# Mutating an antibody Fv against a DUF4327 family protein

The target is a DUF4327 family protein from Oscillatoriales.

Target sequence: MIPTVTHPMVKLQRQVRSLVDSKIIKTTDRIWKISLLYGEEWAHWKQELLEFGFTMQDTIGDLLAVEAWDEE

Starting Fv, numbered sequentially along each chain: VH: EVQLQQSGTVLARPGTSVKMSCKASGYTFTKYPLHWVKQRPGQGLEWIGSINPETGATNYKQKFKGKAKLTAVTSASTAYMEVNSLTNEDSAVYYCTRLGLSGYDDYWGQGTLVTVSA VL: DIQMTQTTSSLSASLGDRVTIGCRASQDVGDELNWYQQKPDGAVRLLIYYADELRSGVPSRFSGSGSGTHFSLTISNLEQEDIGTYFCHQLDKEPMTFGSGTKLEIK

Structure prediction before any mutation:
């Protein structure tokens, strides 16, 4: 049996979706606002987002709309 | 009812540090980031940084990195800010706030006055 | 960082007046602009979000307008309780920044 591993970006999406559902941020917010809830870990997530072609001025809705992260 | 209660006025000498507190009540402390804002006498507001109370993760405005340190004790629903190497430029009122990002409700502490004098 | 400029640092007006407080952003911030009131005792509250949306519980004599780089807060029918300092605040660009404030006094 091969263990299934969730793509790291799916984990980020899940956490961000939870923040939206809890009414802490909105899908119209800029991605950089996520940094208000992530310390050292944010530098890693920011770099990953940039490598996938996001900017910090893109919206959280744009991030949450991605259905597949198969760019390994 | 959401309340943010801040610690009292501090009189400090240059070169020392001050640690101030912000005790939260009326909401789930770990659910929302807390922000700190500086206001020098007769001047505007300046964002210092934020803390995620659940994880202790922090984000700082560049000029305050190494100058301010944000911490939280979740069991006491209390956030702290320490400002080191005090100078006259650090004399200000410091607010803790749960900012209402994206039009959600905001809540502000009453402010902590810090006066730095020789 | 985005510079938020409130050119008028202090205003004196009479009860019943209509006053307008301006705020300019150094870059386009869309409608991600809030207005805050600071009472003389230091208490701060949100008045307007998204440039022109009145927060629940704020009197309708407060209104906001503008987008992009030019914004204004208008107080109609000025009342004694409106004494305080008013700040604009942008949340479009990292880091978030505040204006320098406009102090409103009643003659």
């Amino acid at each position: 049996m091969i263990p299934t591993v969730t793509h790291p970006m799916v984990k980020l999406q899940r956490q961000v979706r939870s923040l939206v559902d809890s009414k802490i941020i909105k899908t119209t917010d800029r991605i950089w606002k996520i940094s208000l809830l992530y310390g050292e870990e944010w530098a890693h997530w920011k770099q990953e987002l940039l490598e996938f072609g996001f900017t910090m001025q893109d919206t959280i809705g744009d991030l949450l709309a991605v259905e597949a992260w198969d760019e390994e | 009812e959401v309340q943010l209660q801040q610690s009292g006025t501090v009189l400090a000498r240059p070169g020392t540090s001050v640690k101030m507190s912000c005790k939260a009540s009326g909401y789930t402390f770990t659910k929302y980031p807390l922000h700190w804002v500086k206001q020098r006498p007769g001047q505007g507001l300046e964002w210092i940084g934020s803390i995620n109370p659940e994880t202790g993760a922090t984000n700082y405005k560049q000029k305050f990195k190494g100058k301010a340190k944000l911490t939280a004790v979740t069991s006491a629903s209390t956030a702290y800010m320490e400002v080191n190497s005090l100078t006259n430029e650090d004399s200000a009122v410091y607010y803790c706030t749960r900012l209402g990002l994206s039009g959600y409700d905001d809540y502000w502490g009453q402010g902590t006055l810090v006066t730095v004098s020789a | 960082d985005i510079q938020m400029t409130q050119t008028t640092s202090s205003l004196s007006a009479s009860l019943g007046d209509r006053v307008t407080i301006g705020c300019r952003a150094s870059q386009d911030v869309g409608d991600e602009l809030n207005w805050y009131q600071q009472k003389p005792d230091g208490a701060v509250r949100l008045l307007i979000y998204y440039a022109d949306e009145l927060r629940s519980g704020v009197p309708s004599r407060f209104s906001g307008s503008g987008s992009g780089t030019h914004f204004s807060l208008t107080i109609s029918n000025l009342e004694q309780e409106d004494i305080g300092t008013y700040f604009c605040h942008q949340l479009d660009k990292e880091p978030m920044t505040f204006g320098s404030g406009t102090k409103l006094e009643i003659k």

All structures and binding outcomes here are computed, and none has been measured.

## Round 1

How do heavy Ala57→Val in CDR-H2 and heavy Leu101→Glu in CDR-H3 affect the starting design?

Prediction: The pair is predicted to impair binding. In the baseline, Ala57 rests against target Tyr38, and Leu101 grazes target Ile24 and Leu36. The variant cannot be placed reliably on the target. Valine may crowd the tyrosine, or glutamate may sit poorly among nonpolar groups, but the two effects cannot be separated. Neither mutation is kept.

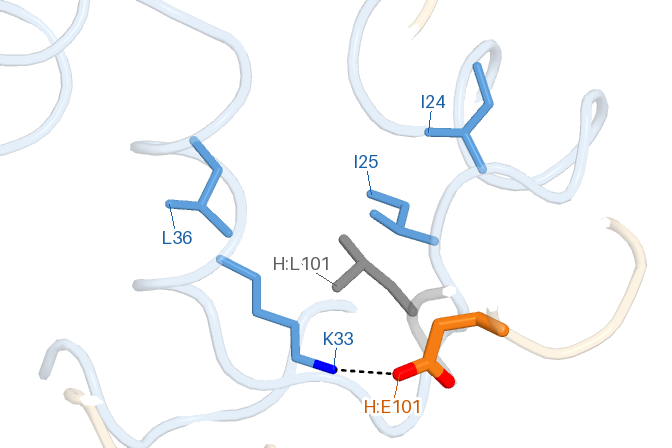
Heavy Leu101→Glu near target Ile24, Ile25, Lys33 and Leu36, with the old side chain gray, the new one orange and target residues blue. Only one of the repeated predictions is pictured each time, with dashes for its possible hydrogen bonds; the discussion ignores those that don't recur across predictions.

## Round 2

What follows from light Leu91→Phe in CDR-L3?

Prediction: Predicted affinity falls. Leu91 hydrogen-bonds to target Lys33 through its backbone, and with phenylalanine the model finds no dependable arrangement. The ring may disturb the loop in these surroundings, although the contacts do not establish a cause. Leucine stays.

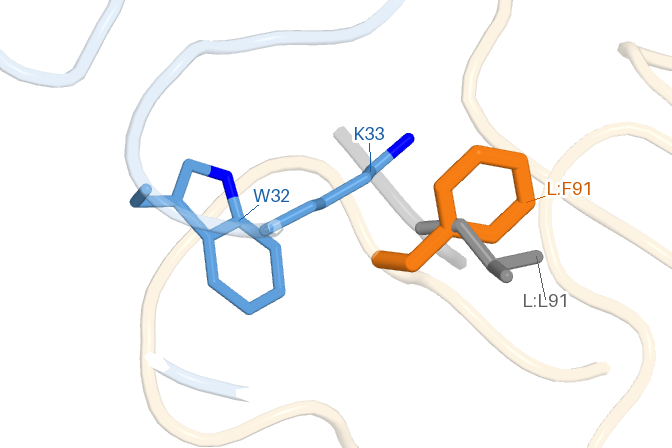
Light Leu91→Phe beside target Trp32 and Lys33.

## Round 3

How does the design fare with heavy Tyr32→Asp in CDR-H1 and heavy Leu101→Met?

Prediction: It comes out behind in the prediction. Tyr32 lies against target Ile24, which Leu101 also brushes, and the variant's position is uncertain. Trading a ring for a small charged group plausibly removes nonpolar cover from the isoleucine, though methionine may share the blame. The baseline stands.

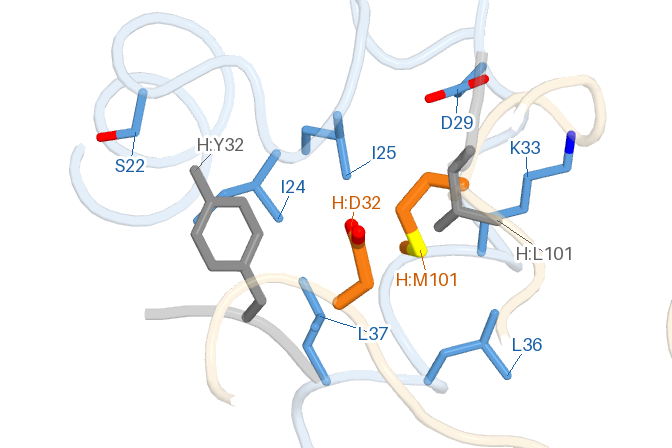
Heavy Tyr32→Asp and Leu101→Met with target Ser22, Ile24, Ile25, Asp29, Lys33, Leu36 and Leu37.

## Round 4

What happens with heavy Pro33→Ala in CDR-H1 and heavy Ser102→Gly in CDR-H3?

Prediction: Together they are predicted to impair binding. Pro33 sits against target Leu37. Ser102 hydrogen-bonds to target Asp29 and meets target Lys26 through both packing and a backbone hydrogen bond. No trustworthy complex emerges for the variant. Both mutations remove side-chain atoms and could loosen their loops, so either may be responsible. Both are dropped.

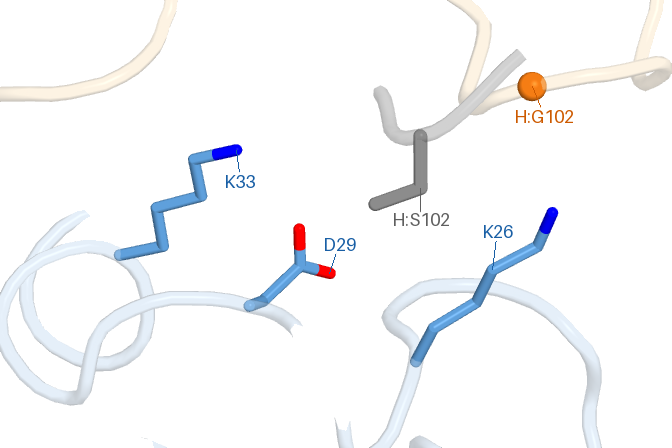
Heavy Ser102→Gly near target Lys26, Asp29 and Lys33, with the variant laid onto the earlier design's pose.

## Round 5

What results when light Leu91→Phe is combined with light Lys93→Phe, also in CDR-L3?

Prediction: Predicted affinity rises. Lys93 only skims target Trp32 and Gln57, whereas Phe93 settles against Gln57. Phe91 loses leucine's backbone bond to target Lys33 and touches Trp32 and Lys33 lightly.

The heavy chain adjusts too. Its Lys31 moves from target Ser22 to Ile24, its Ser50 loses a hydrogen bond to the target Leu36 backbone, and its Asn59 stops packing against target Ser35.

Since Leu91→Phe alone falls behind, adding Phe93 makes the difference, perhaps because a flat ring suits the glutamine's amide better than a flexible lysine does. Whether Phe93 needs Phe91 is untested. Both enter the baseline.

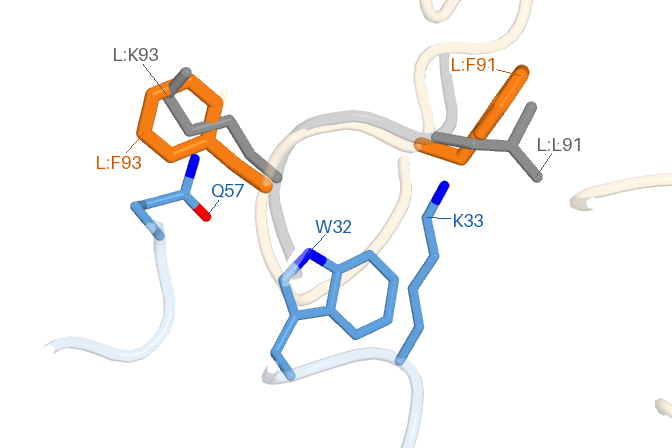
Light Leu91→Phe and Lys93→Phe with target Trp32, Lys33 and Gln57.

## Round 6

What does heavy Leu101→His do to this baseline?

Prediction: Histidine comes out behind in the prediction. Both side chains make only glancing contact with target Asp29, Lys33 and Leu36, so the contacts leave the difference unexplained. Leucine is retained.

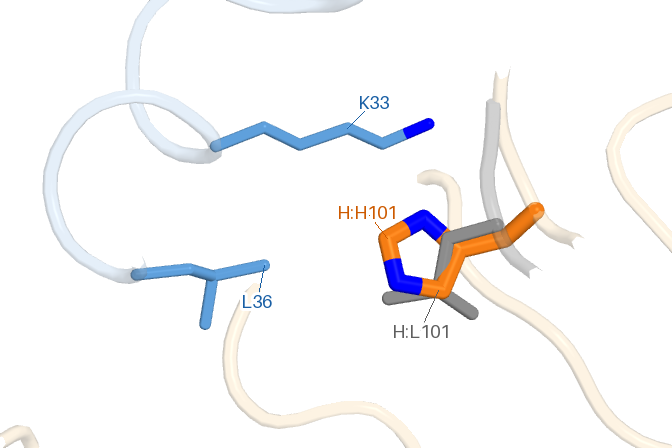
Heavy Leu101→His beside target Lys33 and Leu36.

## Round 7

How does heavy Leu101→Pro compare?

Prediction: Proline is predicted to impair binding. It fits more closely than leucine, pressing against target Ile25, Lys33 and Leu37 and forming a backbone hydrogen bond to Lys33. However, heavy Tyr104 loses its contact with target Ile24. Proline's constrained backbone may reshape CDR-H3 at a cost that the closer fit does not repay. The baseline is unchanged.

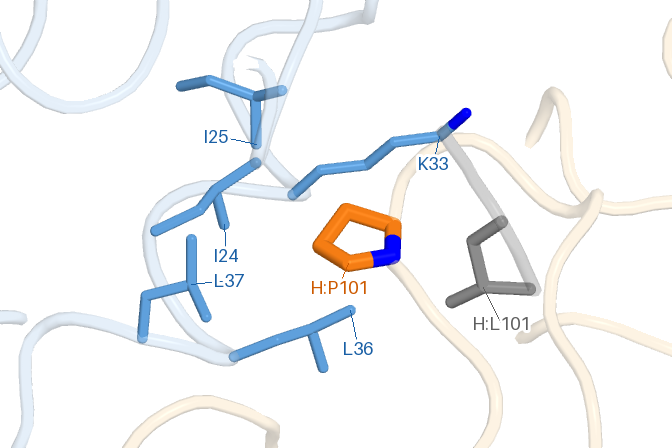
Heavy Leu101→Pro among target Ile24, Ile25, Lys33, Leu36 and Leu37.

## Round 8

What is the effect of heavy Ser102→Gly by itself?

Prediction: Predicted affinity falls sharply. In this baseline, Ser102 touches target Ile25 and hydrogen-bonds to target Asp29. With glycine, the complex cannot be modelled with confidence. The hydroxyl is a natural partner for the aspartate's carboxylate, and losing it while making the loop more flexible probably accounts for the drop. It may also contribute to the result in round 4. Serine stays.

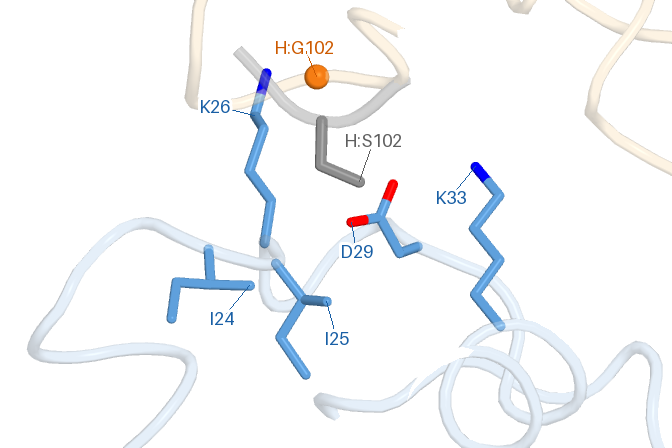
Heavy Ser102→Gly with target Ile24, Ile25, Lys26, Asp29 and Lys33.

## Round 9

What does light Phe93→Tyr change?

Prediction: Predicted affinity is about the same. Either ring lies against target Gln57, and the added hydroxyl finds no evident partner. The shared ring seems to be what matters. The baseline keeps phenylalanine.

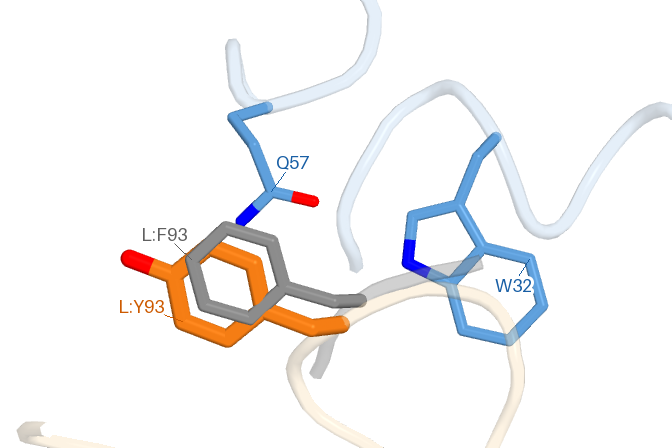
Light Phe93→Tyr near target Trp32 and Gln57.

## Round 10

How do heavy Ala57→Ile and heavy Tyr104→Trp, in CDR-H2 and CDR-H3, fare together?

Prediction: The pair comes out far behind in the prediction. Ala57 sits at the fringe of target Tyr38 and Gly39, while Tyr104 leans on target Ile24. The variant has no reliable placement. Both replacements are bulkier, so crowding is plausible at either site. Neither is carried forward.

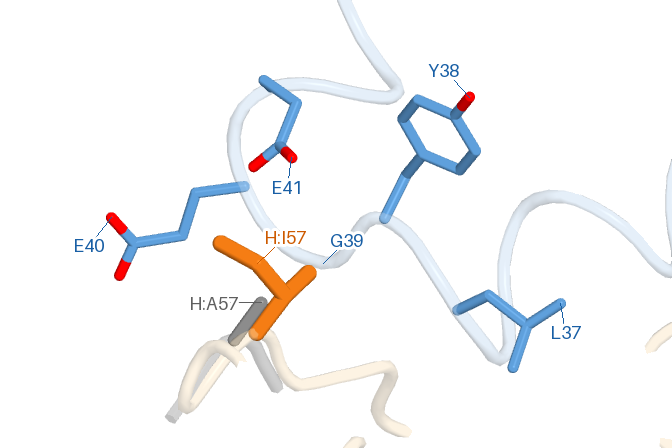
Heavy Ala57→Ile near target Leu37, Tyr38, Gly39, Glu40 and Glu41, with the variant laid onto the earlier design's pose.

## Round 11

What comes of light Glu94→Met in CDR-L3?

Prediction: The mutation is predicted to impair binding severely. Glu94 lies along target Trp32, and the methionine variant cannot be positioned with any assurance. Methionine might seem a good neighbour for tryptophan, so this contact alone does not explain the loss. The site may need glutamate's charge or its ability to accept hydrogen bonds. Glutamate remains.

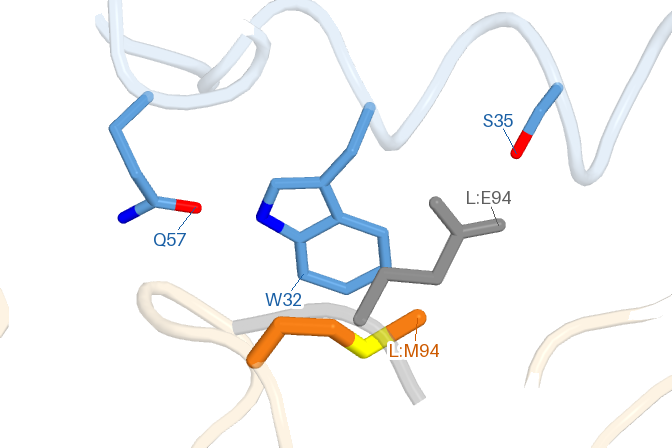
Light Glu94→Met with target Trp32, Ser35 and Gln57.

## Round 12

What happens with heavy Pro33→Val in CDR-H1 and heavy Asn52→Trp in CDR-H2?

Prediction: This combination is predicted to improve binding. Pro33 and Asn52 both contact target Leu37, and the asparagine also hydrogen-bonds to its backbone. Trp52 gives up that bond and spans target Ile24 and Leu37, while Val33 only brushes target Leu36 and Leu37.

Elsewhere, heavy Lys31 and Tyr104 let go of target Ile24. Heavy Asn59 switches its hydrogen bond from the side chain of target Ser35 to its backbone, and heavy Leu101 gains a backbone bond to target Lys33.

A broad indole covering aliphatic side chains is a plausible source of the gain, but valine's share is unknown. Both mutations join the baseline.

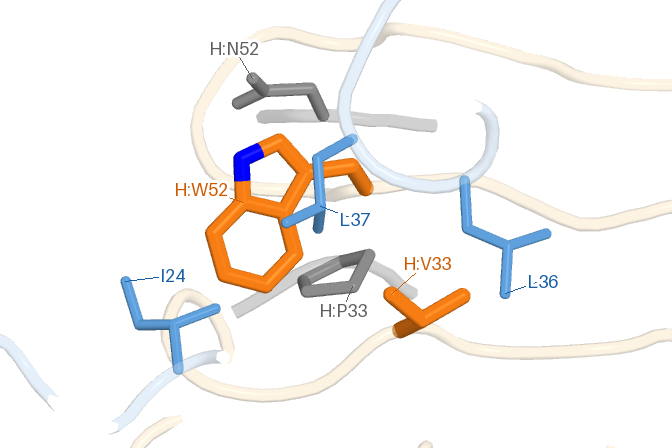
Heavy Asn52→Trp and Pro33→Val with target Ile24, Leu36 and Leu37.

## Round 13

What do heavy Ala57→Tyr and heavy Leu101→Met do together?

Prediction: Predicted affinity falls steeply. Ala57 contacts target Tyr38, and Tyr57 extends that contact to target Leu37 and Gly39. Met101 keeps leucine's backbone bond to target Lys33 and adds packing against Lys33 and target Leu36. These added contacts do not account for the decline, and neither mutation can be singled out. Both are discarded.

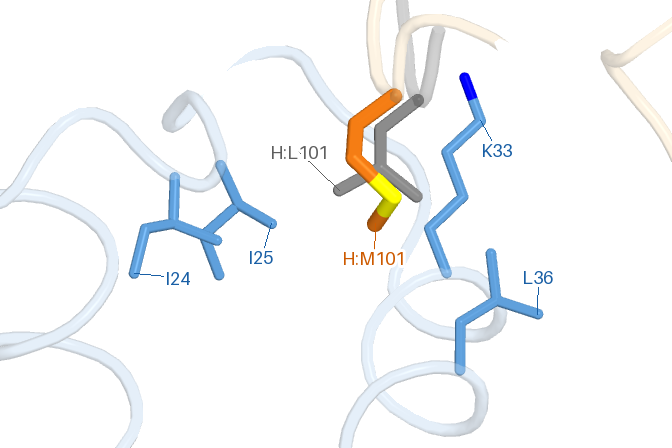
Heavy Leu101→Met near target Ile24, Ile25, Lys33 and Leu36.

## Round 14

How does light Phe93→Tyr behave in the present baseline?

Prediction: The two designs come out roughly level in the prediction. As in round 9, both rings rest on target Gln57, suggesting that the hydroxyl is tolerated but adds little. Phe93 is kept.

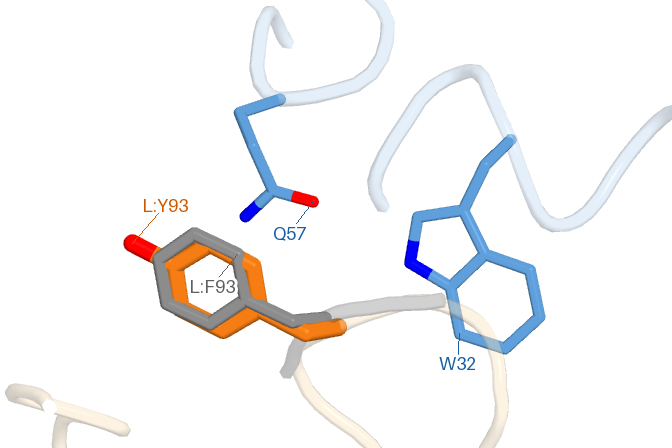
Light Phe93→Tyr beside target Trp32 and Gln57.

## Round 15

What is the effect of light Asp92→Tyr in CDR-L3?

Prediction: Tyrosine comes out ahead in the prediction. Asp92 forms a salt bridge with target Arg30 and hydrogen-bonds through its backbone to target Trp32 and Gln57. Tyr92 keeps only the bond to Trp32, but lays its side chain against Arg30 and Gln57.

Light Glu32 in CDR-L1 now contacts Arg30 and takes over the salt bridge, and light Phe91 gains a backbone bond to target Trp32. The likely advantage is that the arginine gets an aromatic neighbour while still having an acidic partner. Tyr92 enters the baseline.

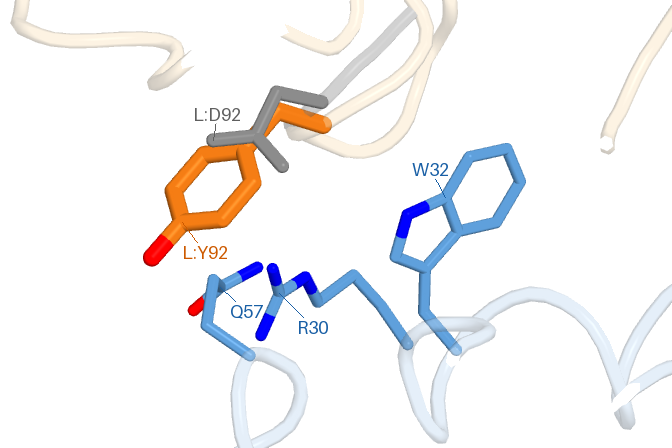
Light Asp92→Tyr with target Arg30, Trp32 and Gln57.

## Round 16

What follows from heavy Trp52→Asp?

Prediction: Predicted affinity falls by a wide margin. Trp52 covers target Leu37, and the aspartate variant yields no convincing complex. Aspartate lacks tryptophan's nonpolar surface and, unlike the original asparagine, cannot donate a side-chain hydrogen bond. It also brings a charge next to leucine, so it probably suits this patch less than either. Tryptophan stays.

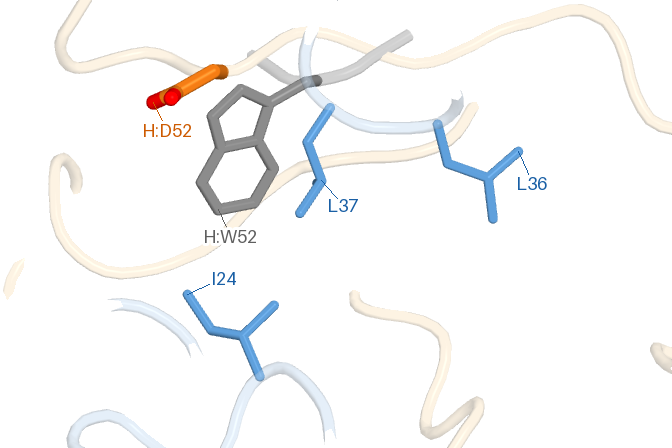
Heavy Trp52→Asp near target Ile24, Leu36 and Leu37.

## Round 17

How does the design respond to light Tyr92→Gly?

Prediction: Glycine is predicted to impair binding. It keeps the backbone bond to target Trp32 and restores the one to target Gln57, but tyrosine's packing against target Arg30 and Gln57 disappears. Light Phe91 also loses its bond to Trp32. Aspartate and glycine both make the Gln57 bond and both trail tyrosine, suggesting that the ring is worth more. Tyr92 is retained.

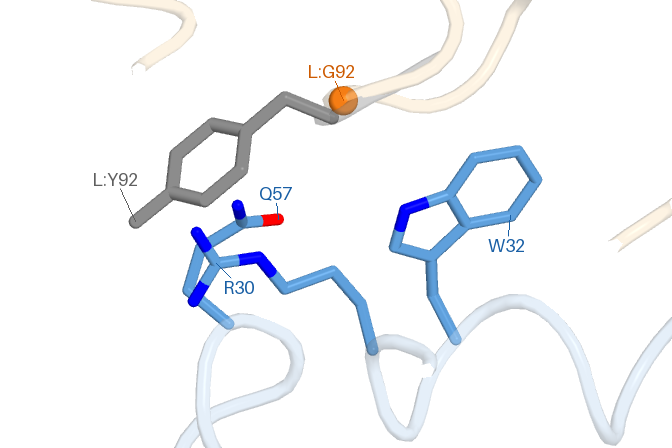
Light Tyr92→Gly beside target Arg30, Trp32 and Gln57.

## The resulting design

The best design is the baseline from round 15, carrying heavy Pro33→Val and Asn52→Trp with light Leu91→Phe, Asp92→Tyr and Lys93→Phe. It comes out far ahead of the starting design in the prediction, and its interface is modelled with moderate confidence.

Final sequence: VH: EVQLQQSGTVLARPGTSVKMSCKASGYTFTKYVLHWVKQRPGQGLEWIGSIWPETGATNYKQKFKGKAKLTAVTSASTAYMEVNSLTNEDSAVYYCTRLGLSGYDDYWGQGTLVTVSA VL: DIQMTQTTSSLSASLGDRVTIGCRASQDVGDELNWYQQKPDGAVRLLIYYADELRSGVPSRFSGSGSGTHFSLTISNLEQEDIGTYFCHQFYFEPMTFGSGTKLEIK

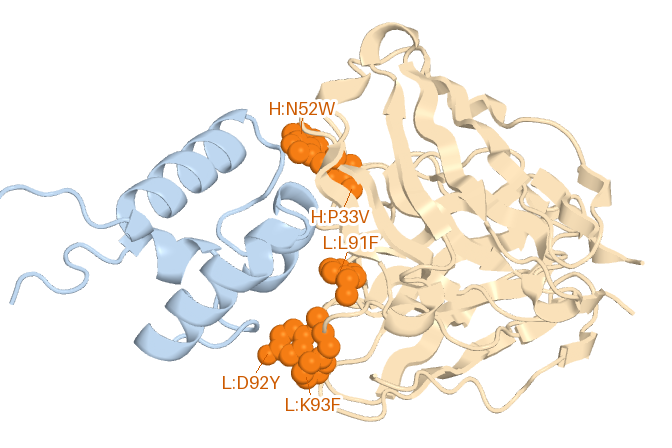
The whole final complex, with the target pale blue, the binder pale orange and the side chains that differ from the start shown as orange spheres.

## What this target wants from a binder

Around target Arg30, Trp32, Lys33 and Gln57, the predictions favor aromatic side chains supported by acidic ones. Light Tyr92 lies against Arg30 and Gln57, and either phenylalanine or tyrosine serves at light 93. Light Phe91 contacts Lys33, though it comes out ahead only when introduced with Phe93. Light Glu32 forms salt bridges with Arg30 and Lys33. Light Glu94 and Met96 contact Trp32, and in the final model Glu94 also hydrogen-bonds to target Ser35, which may explain why methionine replaces it poorly.

Over target Leu36 and Leu37, the predictions favor a largely nonpolar surface, with heavy Trp52 on Leu37 and heavy Val33 and His35 on Leu36. Heavy Asn59 adds a hydrogen bond to the backbone of target Ser35.

Along the target loop from Lys23 to Asp29, they favor keeping the hydroxyl of heavy Ser102 as a partner for Asp29. Heavy Tyr104 also contacts Lys26 and hydrogen-bonds to the Lys23 backbone.

The predictions argue most strongly against aspartate at heavy 52, glycine at heavy 102 and methionine at light 94. They also disfavor glycine at light 92 and histidine or proline in place of heavy Leu101. Every design that enlarges heavy Ala57 falls behind, although each carries a second mutation. Extra contacts alone are a poor guide here, since some variants touch more of the target and still lose predicted affinity.